# Side-chain requirements of a nanobody against XisI

The site considered here, on the bacterial protein XisI, posed a mixed chemical problem. Its strands offered nonpolar side chains and backbone groups, an arginine lay near an acidic loop, and a further loop and helix added rings and small aliphatic groups. A binder had to cover this surface while compensating the polar groups that it removed from water.

Target sequence: MDTLDNYRRIIKDVLVPYTQIPYSYAAIECKTVFDSENDSYLLVTLGWDGAKRIHGCLVHIDIIDGKIWVQRDDTEDGVTYELEAAGIPKDKIVLAFHPQNVRQHTGYAVA

Starting nanobody (VHH) sequence: QLQLVESGGGLVQAGGSLRLSCTASGRMKDAGWFRQGPGKEREFVALISKRARDILYADSVKGRFTISRDNAKNTLYLQMNSLKSEDTAVYYCAARPDDGNDWSDEFYWGKGTRVTVSS

Computed backbone of the complex, before any changes:
């Protein structure tokens, strides 16, 4: 298994369980949107909180030039910790939701 | 649209302390402070995650500044100790909204509060 195939597997393994967690709001679900051809991996929340439409991105991860770009991470505990725990090195993870001038303070890759 | 209002800026002598506050119109995810000194670009000061588990500081303020938050009040704080003339700047509060409906996930910004550190 090459390194990128391993990263793809890790990303999916980290994200899929979120679709199986029951939320306290029975009208809310979380689903995956995986585009393996372009290496984009999303968790989307959708449903209703009373009259309010819920539709948003919970997580968005891209693989770009062999690195894991976390474009958005709105999870309670942060998926970045799970990616590291599964074996993705810190220097291969970019917290892309931070501005460039913040990234250099995180201990992750800048780009 | 998230609105942010900073307060607590003012004139202080070097070595002194100030506490900045930022009140938000709604819940915030990660939130932080940036500053812009005279003739300089806006620079990062500190950032704190939603649950305050992750706190980041610029090297220039580590050990002197402390960021904190009170989520019940939608309020962000910056305690600034051992102030130096180099800390003179307009300080801006920035935060991402915690509403779940915004795909942009961008920072919203306050108007700033001026801090002047005299020698």
């Amino acid at each position: 298994m090459d390194t990128l195939d391993n990263y793809r597997r890790i990303i999916k393994d980290v994200l899929v369980p979120y679709t199986q967690i029951p939320y306290s709001y029975a009208a809310i679900e979380c689903k995956t949107v995986f585009d393996s051809e372009n290496d984009s991996y999303l968790l989307v929340t959708l449903g209703w909180d009373g009259a309010k439409r819920i539709h948003g991105c919970l997580v968005h991860i891209d693989i770009i030039d062999g690195k894991i770009w976390v474009q958005r991470d709105d999870t309670e505990d942060g998926v970045t910790y799970e990616l590291e725990a599964a074996g993705i090195p810190k220097d291969k993870i970019v917290l892309a939701f931070h501005p460039q001038n913040v990234r250099q303070h995180t201990g992750y890759a800048v780009a | 649209q998230l609105q942010l209002v900073e307060s607590g800026g003012g004139l202080v002598q070097a070595g002194g302390s100030l506490r900045l506050s930022c009140t938000a119109s709604g819940r915030m995810k990660d939130a932080g402070w940036f500053r812009q000194g005279p003739g300089k670009e806006r620079e990062f000061v500190a950032l704190i995650s939603k649950r305050a588990r992750d706190i980041l500081y610029a090297d220039s303020v580590k050990g002197r500044f402390t960021i904190s938050r009170d989520n019940a009040k939608n309020t962000l704080y910056l305690q600034m100790n051992s102030l130096k003339s180099e800390d003179t700047a307009v300080y801006y509060c920035a935060a991402r909204p915690d509403d779940g409906n915004d795909w942009s996930d961008e920072f919203y910004w306050g108007k700033g509060t001026r801090v002047t550190v005299s020698s």

All structures and binding effects described here were predicted computationally, and none is an experimental finding. Each variant was built from the best design so far, the incumbent, and compared with it. Mutations always refer to the binder, and numbering is sequential along each chain, not by an antibody scheme.

## 1. F107V

In the starting design, F107 rested against target P99. With valine in its place, the modelled interaction became much weaker. The variant had no reliable binding pose, possibly because a short, branched side chain could not cover the proline as an aromatic ring did.

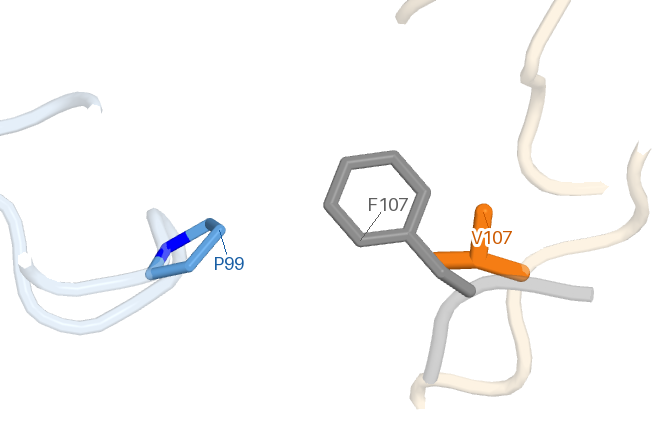
F107V beside target P99, with the old side chain in gray, the new one in orange and the target in blue. Dashes in these pictures mark polar contacts in a single prediction; the text counts only contacts that most of the models share.

## 2. G100P

Proline replaced G100, which had no consistent contact with the target. The predicted effect was positive, and this variant became the incumbent. P100 only grazed target H55, G56, C57 and R72, while binder D105 now lay near the like-charged target D74. With so little new contact, the gain may have come from proline restricting the binder loop to a suitable shape.

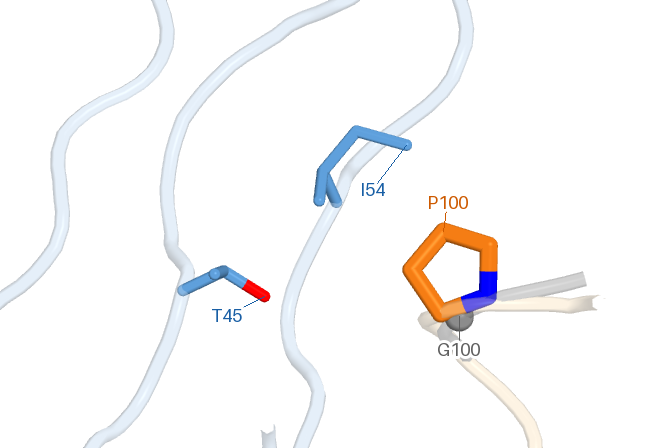
G100P, shown with target T45 and I54.

## 3. R96V, P100T and D105Y

Binder R96 lay against target F97 and hydrogen-bonded to its backbone, P100 brushed the target strands, and D105 touched target R72. Changing them to valine, threonine and tyrosine was predicted to be strongly deleterious. No dependable pose emerged. Valine cannot make the arginine's side-chain hydrogen bond, but the loss could not be assigned to any one mutation.

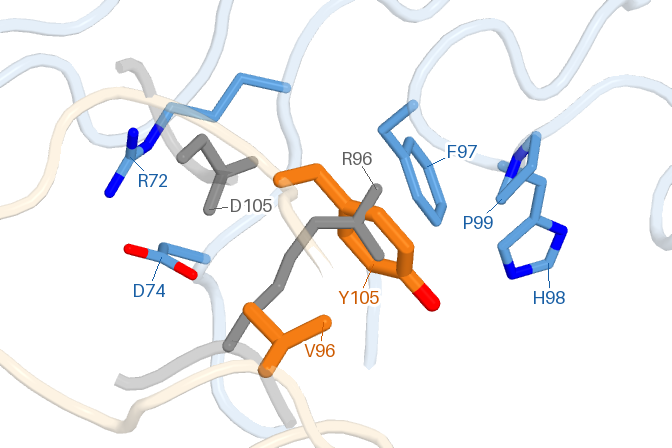
D105Y and R96V with target R72, D74, F97, H98 and P99.

## 4. W103Y

Tyrosine replaced W103, which lay against target V44, H55, G56 and C57 and hydrogen-bonded to the H55 backbone. The variant was expected to be a far weaker binder. Its placement on the target was uncertain, suggesting that a single ring was a poor substitute for the broader indole.

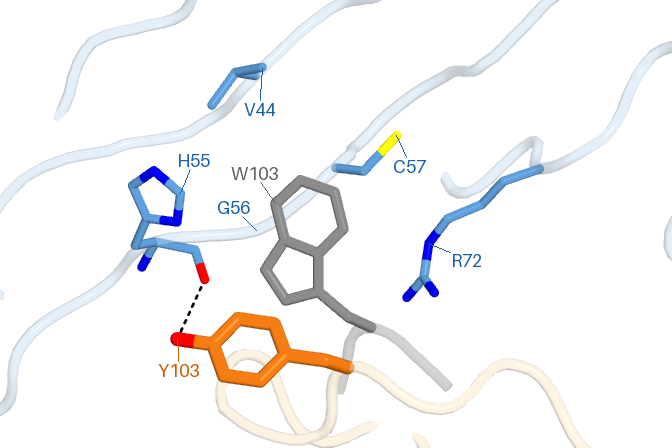
W103Y with target V44, H55, G56, C57 and R72.

## 5. K29R, N101S and W103Y

Here W103Y was combined with arginine for K29, which formed a salt bridge with target D74, and serine for N101, which hydrogen-bonded to the backbone of target R53 and H55. The predicted effect was strongly negative.

R29 preserved the salt bridge, but S101 made no lasting contact. Y103 kept the hydrogen bond to target H55 and touched G56, while losing V44 and C57. The reduced contacts at binder positions 101 and 103 were plausible causes, although their shares could not be separated.

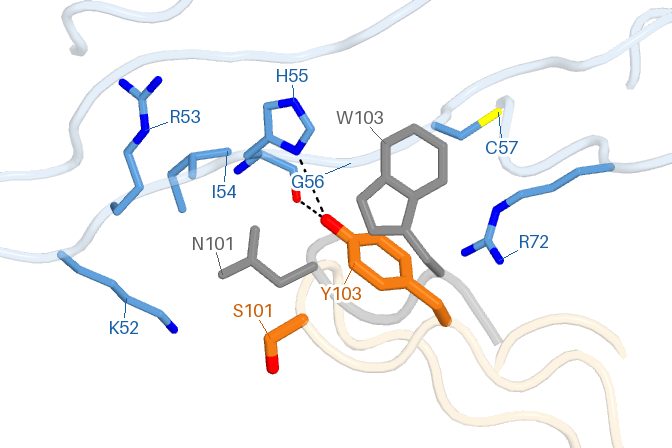
W103Y and N101S with target residues K52 to C57 and R72.

## 6. W103I

Isoleucine took the place of the tryptophan that covered target V44 and H55 to C57. This mutation was expected to hurt severely, and the binder could not be placed with confidence. Hydrophobicity alone appeared insufficient, since isoleucine has neither the flat face nor the NH donor of an indole.

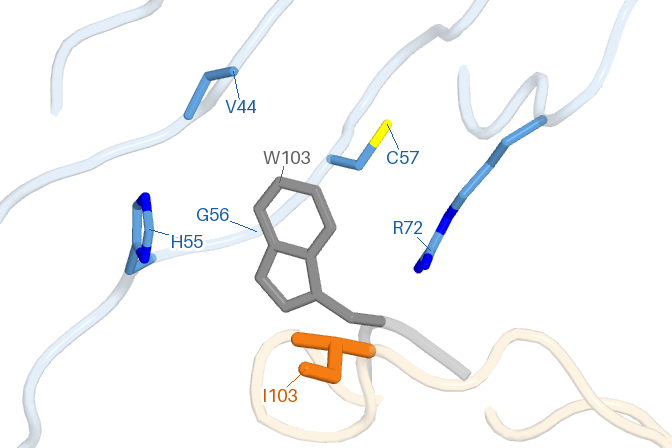
W103I, laid onto the earlier design's pose, with target V44, H55, G56, C57 and R72.

## 7. W103K

The same tryptophan, seated on the target strands, was changed to lysine. The modelled interaction weakened sharply, and no well-defined complex resulted. A flexible, charged chain probably matched this patch poorly, offering little flat surface and being costly to remove from water.

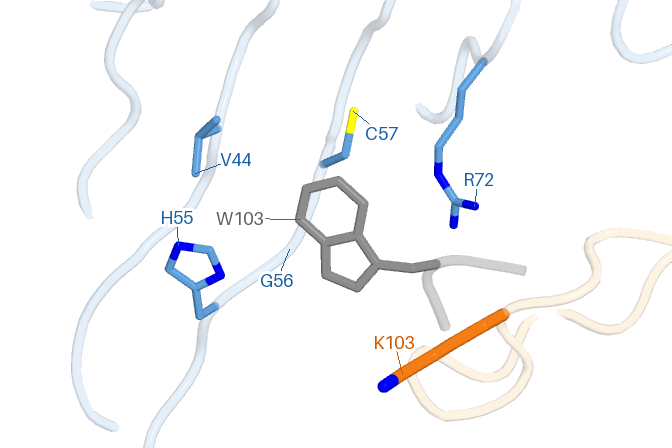
W103K with target V44, H55, G56, C57 and R72.

## 8. N101Y

N101, the hydrogen-bond partner of the target backbone at R53 and H55, became tyrosine. The mutation was predicted to be highly deleterious. The pose was unresolved, but a bulky ring seemed unlikely to reproduce the close fit of a small amide against a strand.

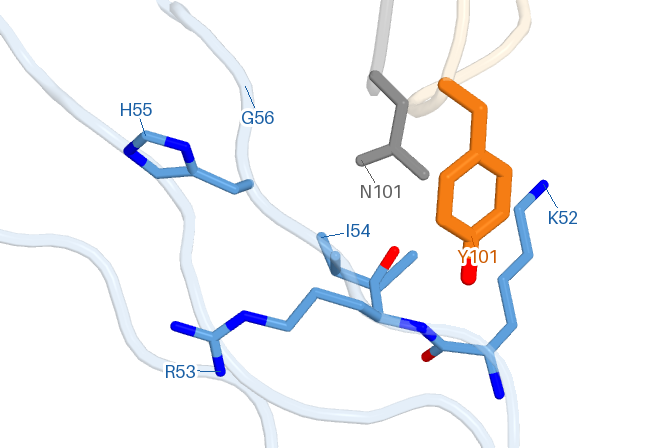
N101Y, superimposed on the earlier design's pose, with target residues K52 to G56.

## 9. L56P, P100G and F107Y

This variant placed proline at L56, which touched target T106, returned the lightly contacting P100 to glycine, and added a hydroxyl to F107 at target P99. It was expected to be a much weaker binder.

P56 contacted target H105 and T106, Y107 still met P99, and binder K50 gained a salt bridge with target E76. However, binder R96 and N101 lost their hydrogen bonds to the target backbone. Neither had been mutated, so the combination may have shifted the loop that carried them.

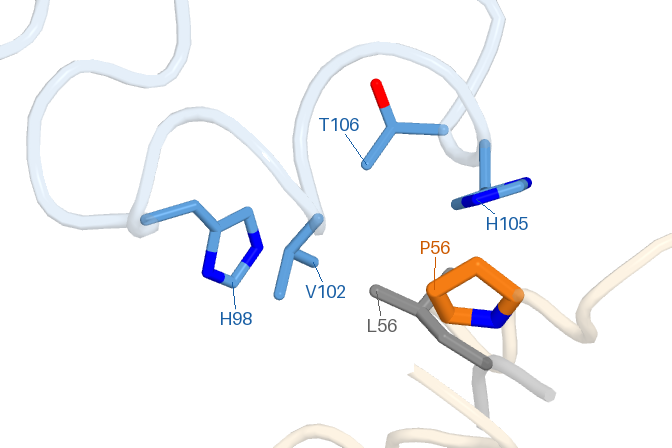
L56P with target H98, V102, H105 and T106.

## 10. L47I

L47, which only skimmed target H98 and V102, was exchanged for its isomer isoleucine. The modelled interaction became stronger, and L47I joined G100P in the incumbent. I47 sat against target H98, although binder R51 lost its salt bridge with target D77. Branching closer to the backbone probably put the same nonpolar bulk where the histidine could meet it.

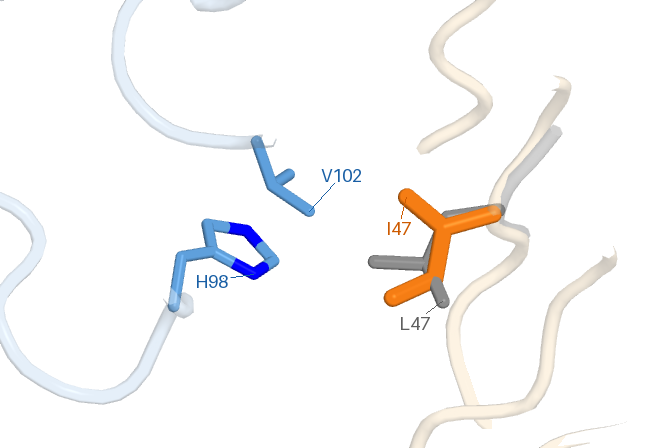
L47I with target H98 and V102.

## 11. K29N

Asparagine replaced K29, which paired with target D74 while lying near the like-charged target R72. The predicted effect was large and negative. No trustworthy pose was obtained. A shorter, neutral side chain cannot form the salt bridge, which apparently mattered more than any repulsion from R72.

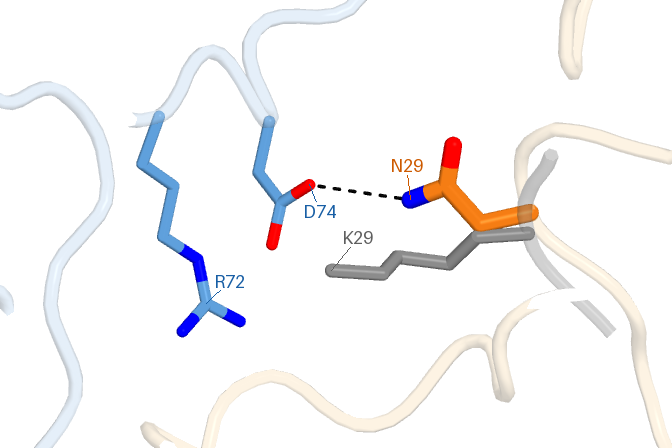
K29N with target R72 and D74.

## 12. D105N

In the incumbent, D105 leaned on target R72 and formed a salt bridge with it, but also lay close to target D74. Conversion to asparagine was predicted to be about neutral and was not carried forward. N105 kept the contact with R72, so the lost attraction and the relieved repulsion may have roughly cancelled.

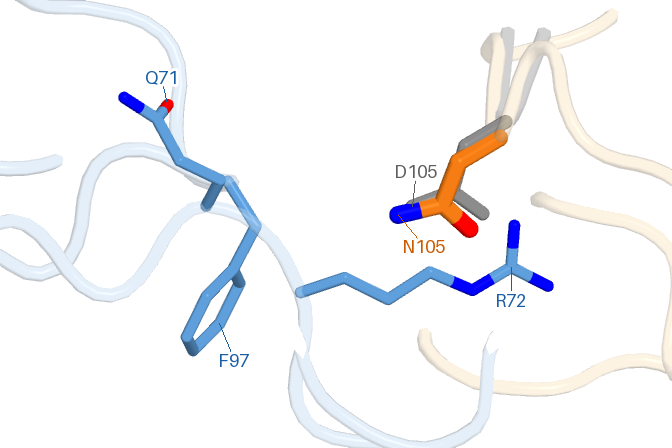
D105N with target Q71, R72 and F97.

## 13. D99K, N101S and D105T

Binder D99 made marginal contact with target R72, N101 bonded to the target strand backbone, and D105 paired with R72. Substituting lysine, serine and threonine, respectively, was expected to hurt greatly. The complex had no reliable geometry. Shortening N101 and making the loop more positive near an arginine were both possible causes, and neither was isolated.

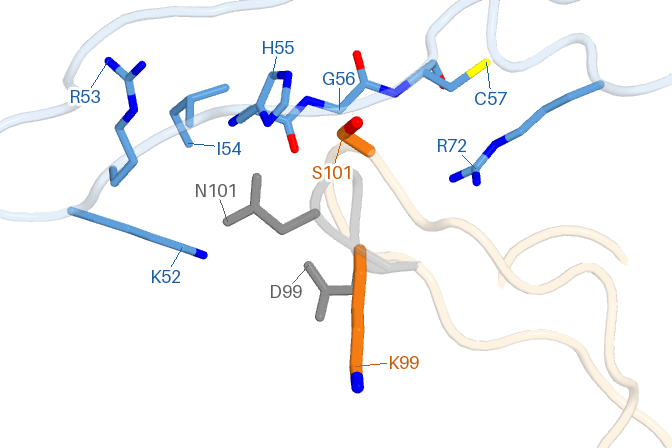
N101S and D99K, laid onto the earlier design's pose, with target residues K52 to C57 and R72.

## 14. F107M

Methionine replaced the phenylalanine that lay on target P99. The modelled interaction weakened, though not drastically. M107 still reached the proline, while binder D105 lost its salt bridge with target R72. Methionine's length may have preserved a contact that valine could not, but its flexible chain seemed a poorer partner than a flat ring.

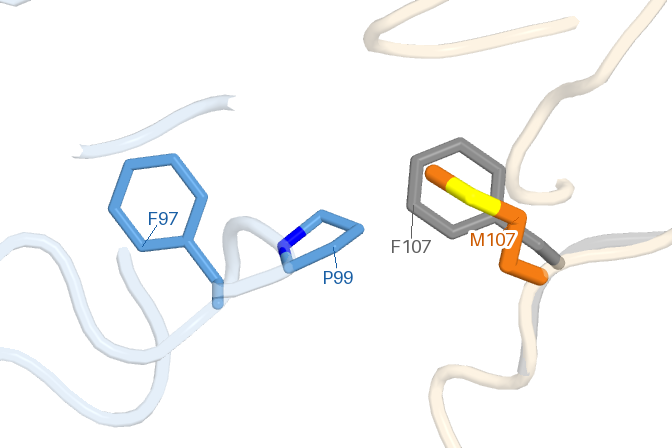
F107M with target F97 and P99.

## 15. R51N, D105N and E106D

Asparagines replaced R51, which touched target E76 and formed a salt bridge with it, and D105, the partner of target R72. E106, with no persistent target contact, was shortened to aspartate. The combination was predicted to be beneficial, and all three mutations entered the incumbent.

N51 hydrogen-bonded to the backbone of target E76, N105 stayed against R72, and D106 remained without a stable contact. A short amide bonded to backbone may have cost less conformational freedom than a long arginine. D105N alone had been about neutral, which suggested a role for the other mutations without distinguishing between them.

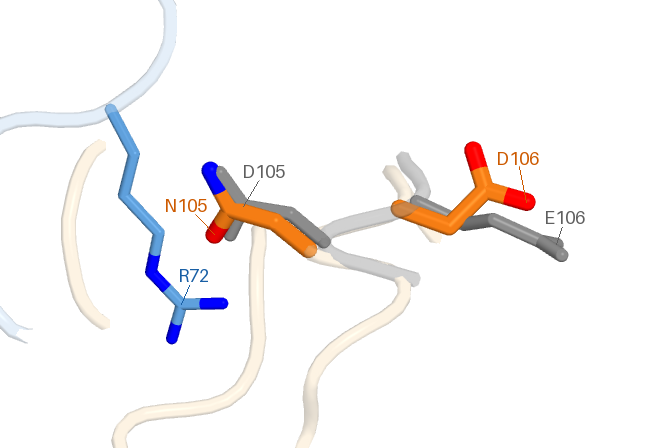
D105N and E106D with target R72.

## 16. W103Y

Tyrosine was substituted in the new incumbent, where W103 still covered target V44 and H55 to C57. The predicted effect was strongly negative. Y103 retained the backbone hydrogen bond to target H55 and contact with H55 and G56, but no longer met V44 or C57. New links from binder K50 to target E76 and from binder N51 to target D77 did not compensate, pointing to the indole's breadth as the important feature.

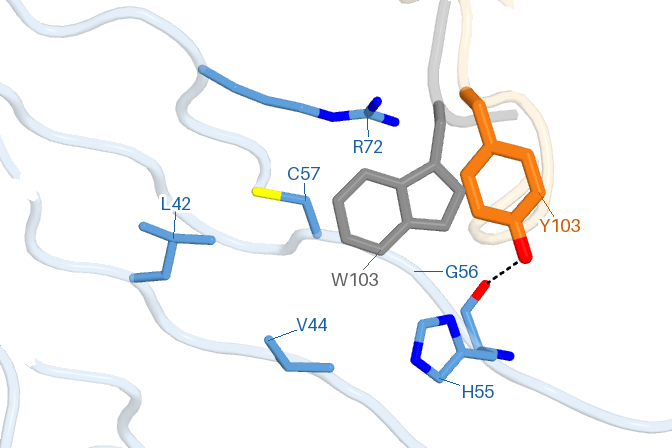
W103Y with target L42, V44, H55, G56, C57 and R72.

## 17. I47L, W103Y and N105D

I47, against target H98, and N105, against target R72, reverted to their starting residues, and tyrosine replaced W103 on the target strands. This variant was expected to be a far weaker binder and was set aside.

L47 made only glancing contact with target H98 and V102, and D105 again lay near target D74. Y103 held on to target H55 but lost V44, G56 and C57. Because W103Y alone had caused a large predicted loss, any added cost of the reversions could not be judged.

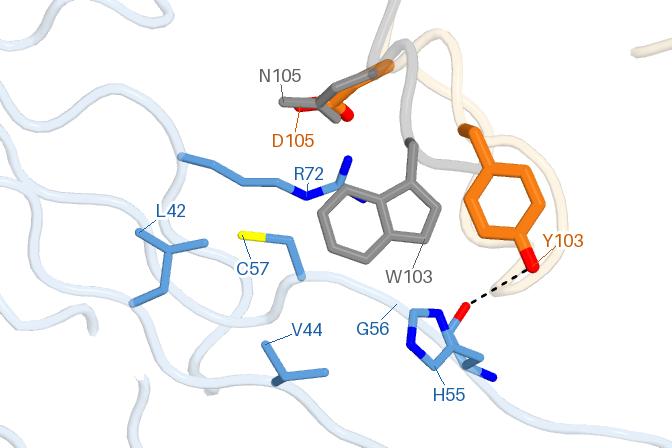
W103Y and N105D with target L42, V44, H55, G56, C57 and R72.

## The resulting design

Variant 15 was the best overall. It carried L47I, R51N, G100P, D105N and E106D, had a confidently modelled interface, and was expected to be a much stronger binder than the starting design.

Final sequence: QLQLVESGGGLVQAGGSLRLSCTASGRMKDAGWFRQGPGKEREFVAIISKNARDILYADSVKGRFTISRDNAKNTLYLQMNSLKSEDTAVYYCAARPDDPNDWSNDFYWGKGTRVTVSS

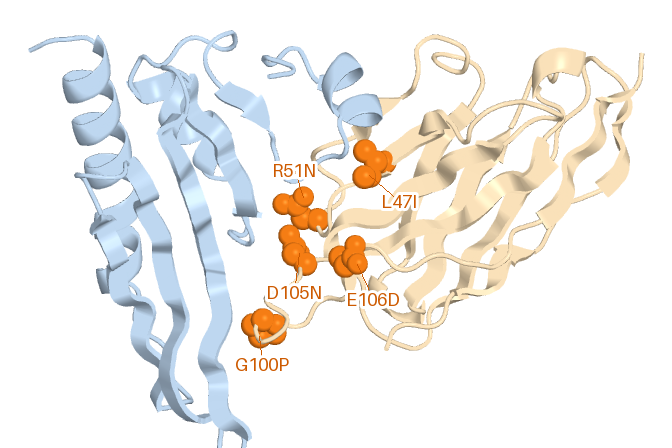
The final complex, with the target in pale blue, the binder in pale orange and side chains that differ from the start as orange spheres.

## What the predictions favored at this site

The clearest preference was for tryptophan at binder position 103, spanning target V44 and H55 to C57 while hydrogen-bonding to the backbone. The predictions also favored a small amide at 101 for the backbone of target R53 and H55, a positive side chain at 29 for target D74, and phenylalanine at 107 against target P99. Binder R96 bonded to the backbone of target F97, although it was never mutated alone. Binder F34 and F44 on the target helix, R53 at target D77 and D102 at target R72 also made contacts but were never varied.

Predicted gains came from proline at binder position 100, isoleucine at 47, and the joint change to N51, N105 and D106. Salt bridges appeared unequal in value, since the one from K29 seemed important while those from positions 51 and 105 could be given up. The predictions argued against smaller, aliphatic or charged replacements for W103, a bulky ring at 101, loss of the charge at 29, and loss of the ring at 107.